Interviewer: An isoleucine juts from a helix of the target, a two-component system response regulator from unclassified Deltaproteobacteria, and meets a 75-residue minibinder.

The target is: MSKIIIYDADRIIRMLYEMELSELGYDVICSEDVSRCLEMITEAEPDVVVIDRKIGTIDGIDWFSIIRKHFPSLPLILAAAYHLDGSNRQEEIVDFYASKTADLADLKAKISEALNLRR

The starting binder is: LRELIERAERRGESRAEFGRRLAERFGPEYVAVFNSMRRAALRTGSPEVVDAYARLLAAPEPSSEGIVEVLEAIR

Folding the sequences together gives this model.
């Protein structure tokens, strides 16, 4: 069973992800605390990590870069509600960008693509 | 229980308008919250879910607490 960790500050959005992705058969772990990501990833050994853009760089700390450095082959997805200019994406080293669409189709597609990279 | 859900939607705002208000208040990703919540309510059909959904739609303005009540009832 593929395991996904998702970091998002919004409790309701975390509840949504747990419900929608668990229905697809994923093992989903959601958290608001990206500052503990190295410990959580080491313990859970997820197949994919999803990080909401708003918390991926908090207080000047770029958690995408930290995860990439410690887990070089772990697929990373940046999730955002809408597309901003390209400069933000150029500063991040994620494998995929996922738009938070009304039906979650893009996020689900990017998770599937990320899992294929592992296999 | 579909009839009860549809009746609550007729007493409150229409589905399209409520989804728009959620998106305006909480952000565009909350359209997905509304769609998923409604789909799950129709699937489960429990009185607890229907009552929480009806209260959410009838409230003067959408609240995060109301949304959590529906989602927790679904769980």
């Amino acid at each position: 069973m593929s395991k996904i960790i998702i970091y998002d500050a919004d409790r309701i959005i975390r509840m949504l992800y747990e419900m929608e992705l668990s229905e697809l058969g994923y093992d989903v772990i959601c958290s608001e605390d990206v500052s503990r990501c190295l410990e959580m990833i080491t313990e859970a050994e997820p197949d994919v990590v999803v990080i909401d853009r708003k918390i991926g760089t908090i207080d000047g700390i770029d958690w995408f870069s930290i995860i990439r450095k410690h887990f070089p082959s772990l697929p990373l997805i940046l999730a955002a509600a809408y597309h901003l200019d390209g400069s933000n994406r150029q500063e991040e080293i994620v494998d995929f960008y996922a738009s938070k669409t009304a039906d979650l189709a893009d996020l689900k597609a990017k998770i599937s693509e990320a899992l294929n990279l592992r296999r | 229980l579909r009839e009860l859900i549809e009746r609550a939607e007729r007493r409150g705002e229409s589905r399209a308008e409520f989804g728009r208000r959620l998106a305006e208040r909480f952000g565009p990703e909350y359209v997905a919250v509304f769609n998923s919540m409604r789909r799950a309510a129709l699937r489960t059909g429990s009185p607890e879910v229907v009552d929480a959904y009806a209260r959410l739609l009838a409230a003067p303005e959408p609240s995060s607490e109301g949304i959590v009540e529906v989602l927790e009832a679904i769980r």

How do they fit?

Designer: That residue, Ile12, lies against Tyr30 and Val33 of binder helix 3 and Ile67 and Val68 of helix 5. Helix 3 also reaches the target's Ala102 loop and forms salt bridges with its Glu20 and Glu23. All structures and binding effects here are computed, not measured.

Interviewer: We compare each round with the parent, the best design so far. Do the binder mutations A32I, R43H and I67E favour binding?

Designer: They strongly disfavour predicted binding, and no reliable pose emerges. Ile32 may crowd the target loop, His43 may lose the bridge to target Glu23, and Glu67 would put charge against target Ile12. Their effects cannot be separated.

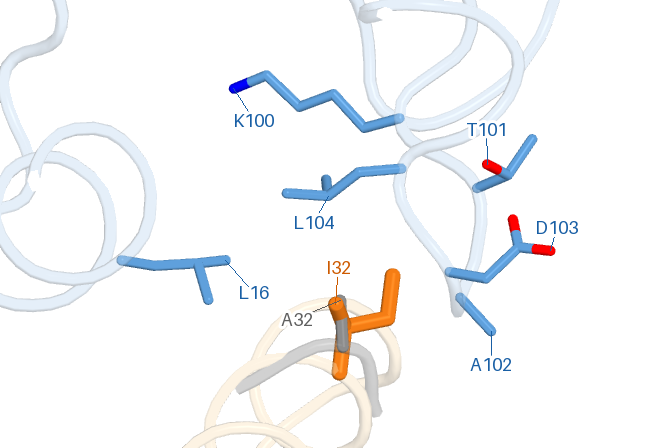
A32I laid onto the parent's pose near target Ala102 and Leu104, with the old side chain grey, the new orange and target residues blue. Dashes in these pictures mark polar contacts in a single prediction; some don't hold up in repeat predictions, and the text doesn't count them.

Interviewer: Is the P28I variant a poorer binder?

Designer: No, it is predicted to bind better and becomes the parent. In helix 3, Pro28 only grazes target Ala81 and Tyr82, whereas Ile28 rests on Thr101 and Ala102. Binder Ala32 gains a backbone hydrogen bond to Ala102, though Val68 leaves target Arg11. The branched hydrocarbon probably helps seat the helix against the loop.

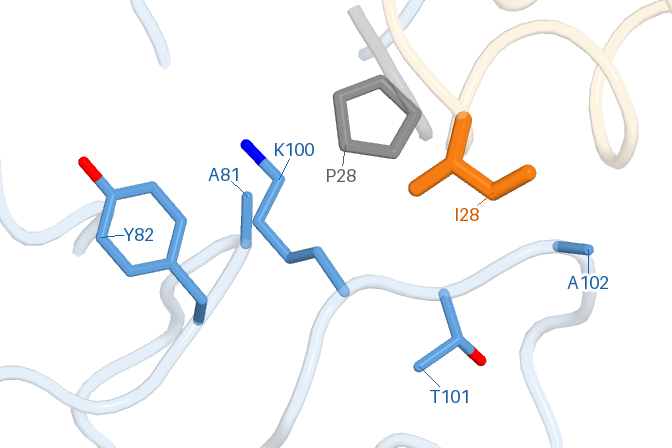
P28I with target Ala81, Tyr82, Thr101 and Ala102.

Interviewer: Do A32V, S36I and R39A raise, lower or preserve binding?

Designer: They lower it sharply in the model. Ile36 reaches more of the target, including Leu16 and Leu104, but Ser36's hydrogen bond and Arg39's salt bridge to target Glu20 disappear. So do position 32's backbone bond and Ile28's loop contacts. Extra hydrophobic contact apparently cannot compensate.

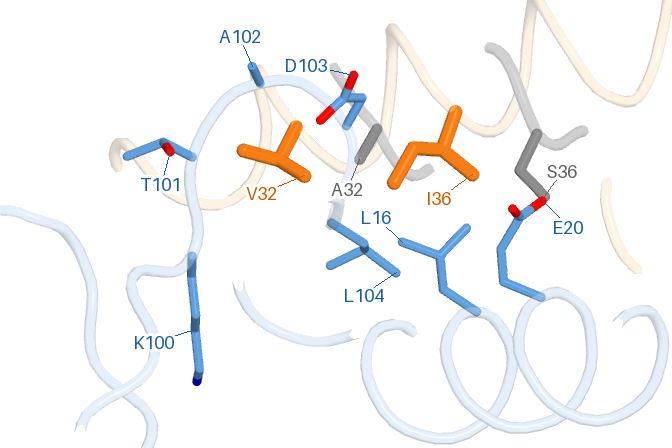
S36I and A32V with target Leu16, Glu20 and Lys100 through Leu104.

Interviewer: With E29S, V31I and A54V, does the binder hold on more tightly?

Designer: Seemingly yes, by prediction, and all three carry forward. Glu29 lies on target Ile13, which Ser29 merely brushes. Ile31 keeps Val31's contact with target Ala102, while position 54, in helix 4, stays off the interface. A larger hydrophobe may cover the loop better, but no single mutation can take the credit.

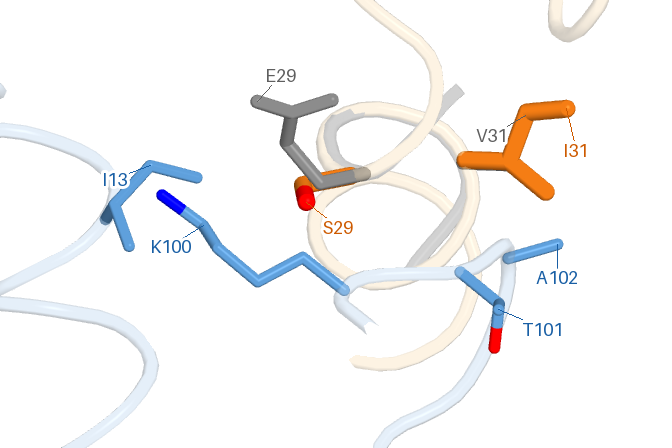
E29S and V31I with target Ile13, Lys100, Thr101 and Ala102.

Interviewer: What do S29V, A32L and R43K do for binding?

Designer: They disfavour it heavily in the prediction. Val29 settles against target Ile13 and Lys100, and Lys43 keeps the Glu23 bridge. Leu32 reaches target Leu16 and Leu104 but loses the backbone bond, while binder Ile31 leaves Ala102 and Ile28 leaves Thr101. Added bulk may shift the helix.

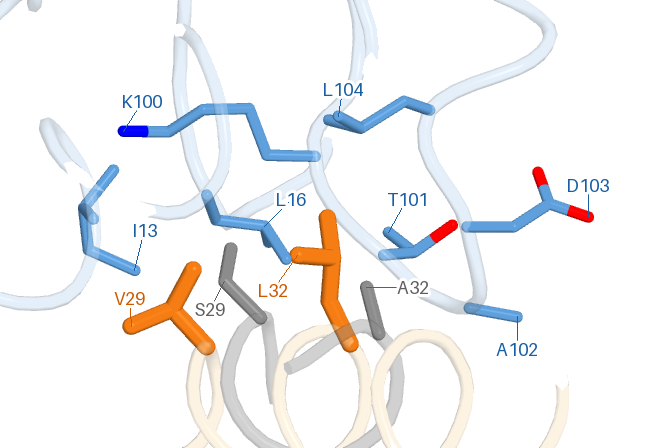
A32L and S29V with target Ile13, Leu16 and Lys100 through Leu104.

Interviewer: Do S29G and R38H make a poorer binder?

Designer: Yes, a far poorer one is predicted. Gly29, like the serine, only skims the target, and position 38 has no lasting contact either way. The contacts don't explain this, although glycine could destabilise helix 3.

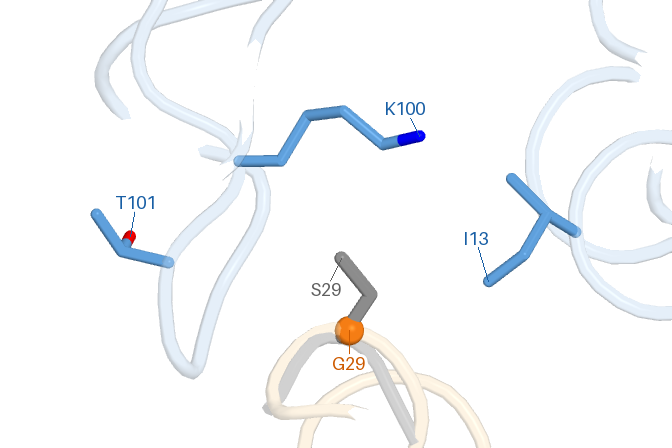
S29G with target Ile13, Lys100 and Thr101.

Interviewer: Which way do I28N, V33F and R39Y move binding?

Designer: Predicted binding falls steeply, with no trustworthy pose. Asn28 replaces a hydrophobe at the loop, and Tyr39 lacks the charge to pair with target Glu20. Phenylalanine may be too large where Val33 meets target Ile12 and Leu16.

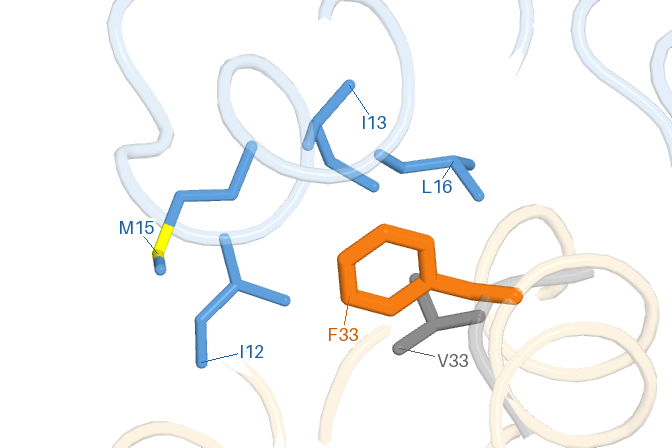
V33F laid onto the parent's pose near target Ile12, Ile13, Met15 and Leu16.

Interviewer: Do S29D and Y30F tighten the grip?

Designer: Seemingly not; the modelled grip loosens greatly. Asp29 gains a salt bridge with target Lys100. Phe30 keeps the ring's contacts but lacks the hydroxyl that bonds to target Asp10, and binder Ile28 slips off Thr101. That hydroxyl may matter, though it isn't tested alone.

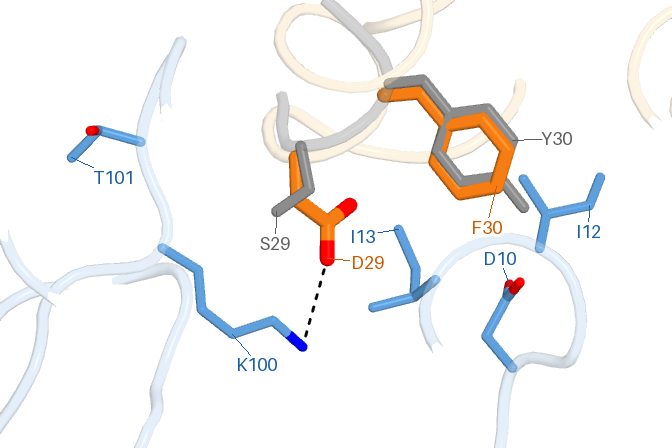
Y30F and S29D with target Asp10, Ile12, Ile13, Lys100 and Thr101.

Interviewer: Do I31V, A32K and E72Q favour or disfavour binding?

Designer: They are predicted to disfavour it severely, leaving the pose uncertain. Val31 restores the starting residue, Lys32 puts a long charged chain where alanine sits against the target loop, and Gln72 gives up the charge that pairs with target Arg11.

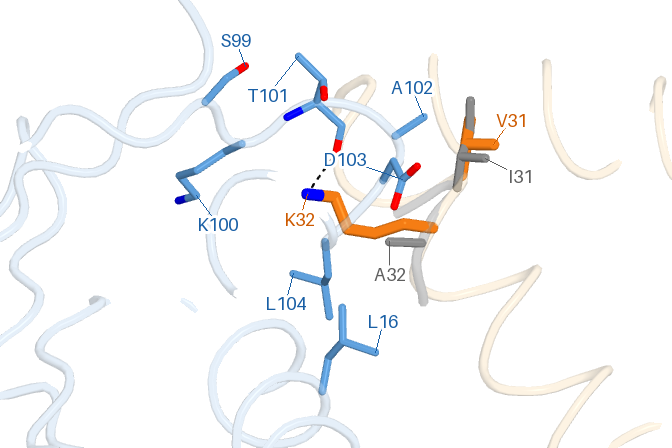
A32K and I31V with target Leu16 and Ser99 through Leu104.

Interviewer: Is the variant with L1Q and R2S weaker than the parent?

Designer: No, it is a better binder by prediction, and the new parent. Both positions lie at the binder's N-terminus, off the target before and after, so contacts offer no explanation.

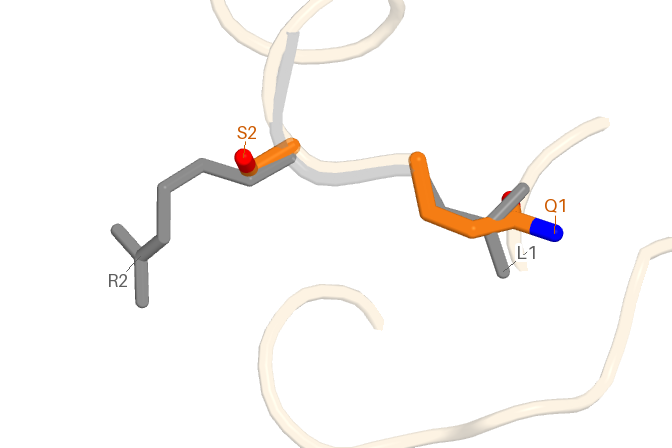
L1Q and R2S, with no target residue close enough to draw.

Interviewer: Does S14T raise, lower or preserve binding?

Designer: It roughly preserves predicted binding, so the parent stays. Neither serine nor threonine in this binder loop engages the target. Binder Arg39 picks up a bridge to target Glu23, without evident benefit.

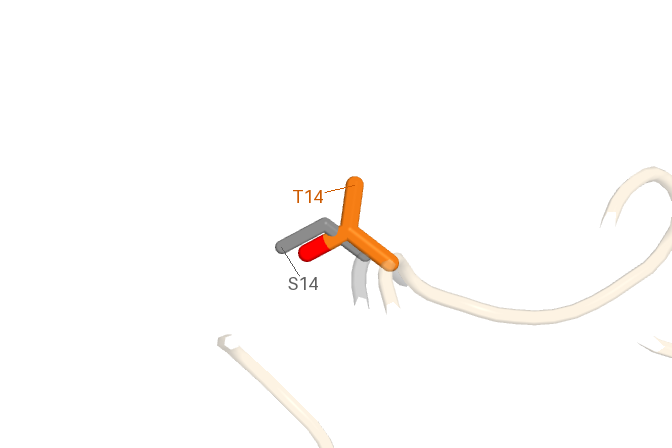
S14T, with no target residue nearby.

Interviewer: Is the hold tighter with I28T, A32S and V33D?

Designer: Seemingly not; it is computed to be much looser, with no dependable pose. All three make helix 3's contact face more polar. Asp33 would bury a charge against target Ile12 and Leu16, a plausible but unisolated cause.

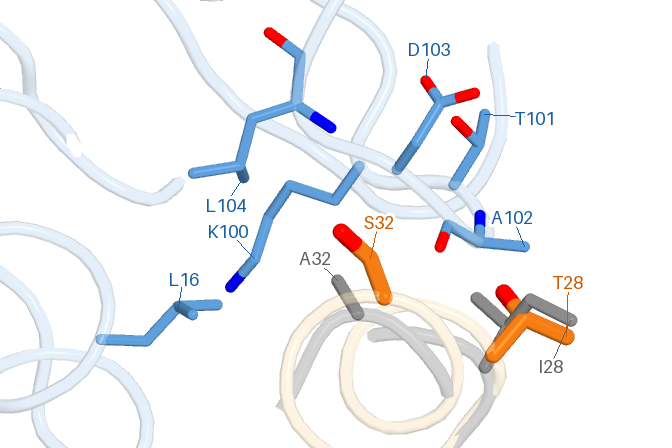
I28T and A32S laid onto the parent's pose near target Leu16 and Lys100 through Leu104.

Interviewer: Do G12P and G19R favour binding?

Designer: They neither favour nor disfavour it appreciably in the model, and aren't kept. Binder position 12, in a loop, and position 19, in helix 2, remain clear of the target.

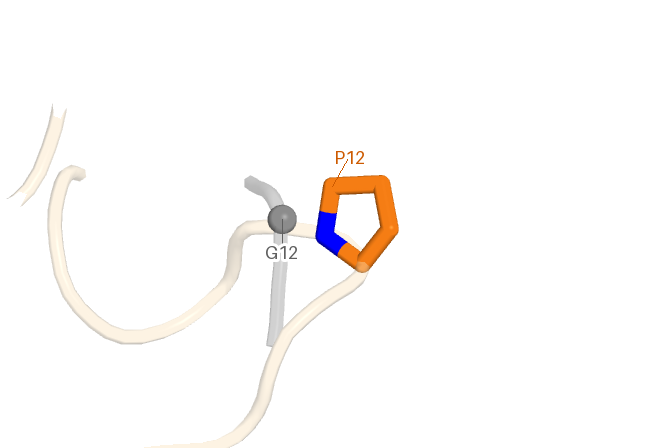
G12P, with no target residue in range.

Interviewer: Does I5T give a poorer binder?

Designer: Yes, a poorer one is expected. Neither residue at this helix 1 position has a stable target contact, so the interface doesn't explain it. Isoleucine may support the binder's own fold better than polar threonine.

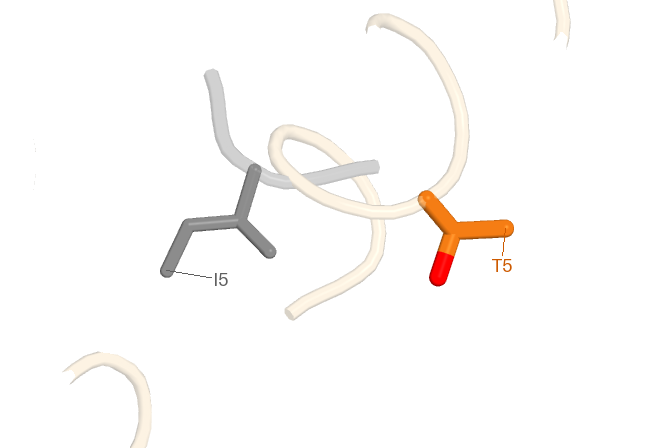
I5T, with the old binder laid onto the new pose and no target residue nearby.

Interviewer: Do I28K, I67Y and L71Y raise or lower binding?

Designer: They lower predicted binding greatly. Tyr67 still meets target Ile12, and Tyr71 keeps Met15 while adding Met19 and a hydrogen bond to Glu18. But Lys28 hardly reaches the loop that Ile28 covers, and binder Val68 leaves Ile12. Those losses may outweigh the gains.

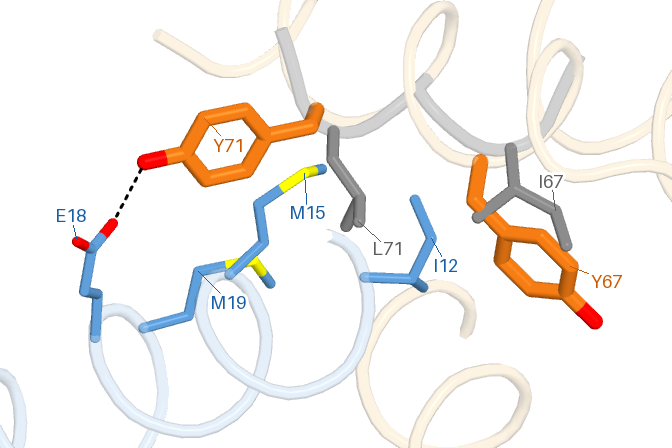
L71Y and I67Y with target Ile12, Met15, Glu18 and Met19.

Interviewer: With I28L, Y30L and S36Y, does it hold more tightly?

Designer: Seemingly not; the predicted grip loosens. Tyr36 spreads over target Leu16 and Met19, trading a hydrogen bond to Glu20 for one to Glu23. Leu30 retains only target Ile12, losing the Asp10 bond. Leu28 scarcely meets the loop, and Ala32's backbone bond goes, suggesting that shape matters alongside hydrophobicity.

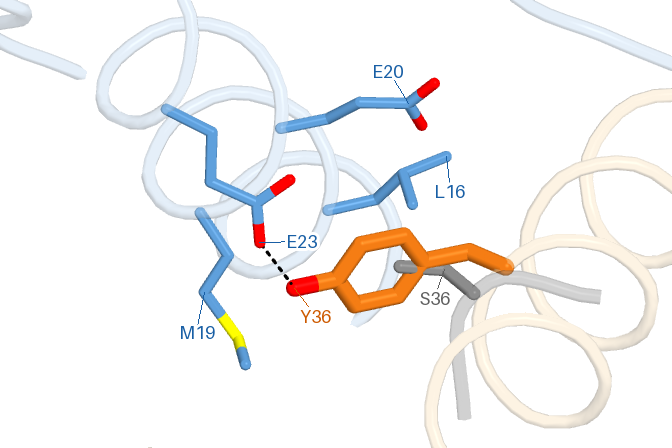
S36Y with target Leu16, Met19, Glu20 and Glu23.

Interviewer: Which design comes out best overall?

Designer: The one carrying L1Q, R2S, P28I, E29S, V31I and A54V. It is predicted to bind far better than the start, with a confidently modelled interface.

Its sequence is: QSELIERAERRGESRAEFGRRLAERFGISYIAVFNSMRRAALRTGSPEVVDAYVRLLAAPEPSSEGIVEVLEAIR

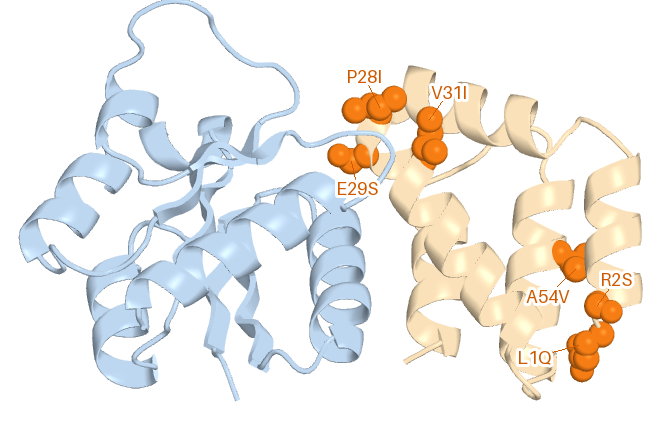
The whole final complex, target pale blue and binder pale orange, with side chains that differ from the start as orange spheres.

Interviewer: What does this target want from a binder?

Designer: At its Thr101–Ala102 loop, the predictions favour branched hydrophobes, Ile28 and Ile31, beside a small Ala32 whose backbone bonds to Ala102. Ile28 has the clearest support, because it is introduced alone.

Along the target helix, they favour Val33, Ile67 and Val68 around Ile12, with Leu71 on Met15 and Ile74 on Met19. Polar partners flank that patch: binder Tyr30 for target Asp10, Ser36 and Arg39 for Glu20, Arg43 for Glu23, and Glu72 for Arg11.

They argue against bulk at binder position 32, charge on the hydrophobic face, and sacrificing those polar pairs for extra contact, though these warnings rest on combined mutations. Even away from the target, as at Ile5, losing a hydrophobe can cost predicted binding.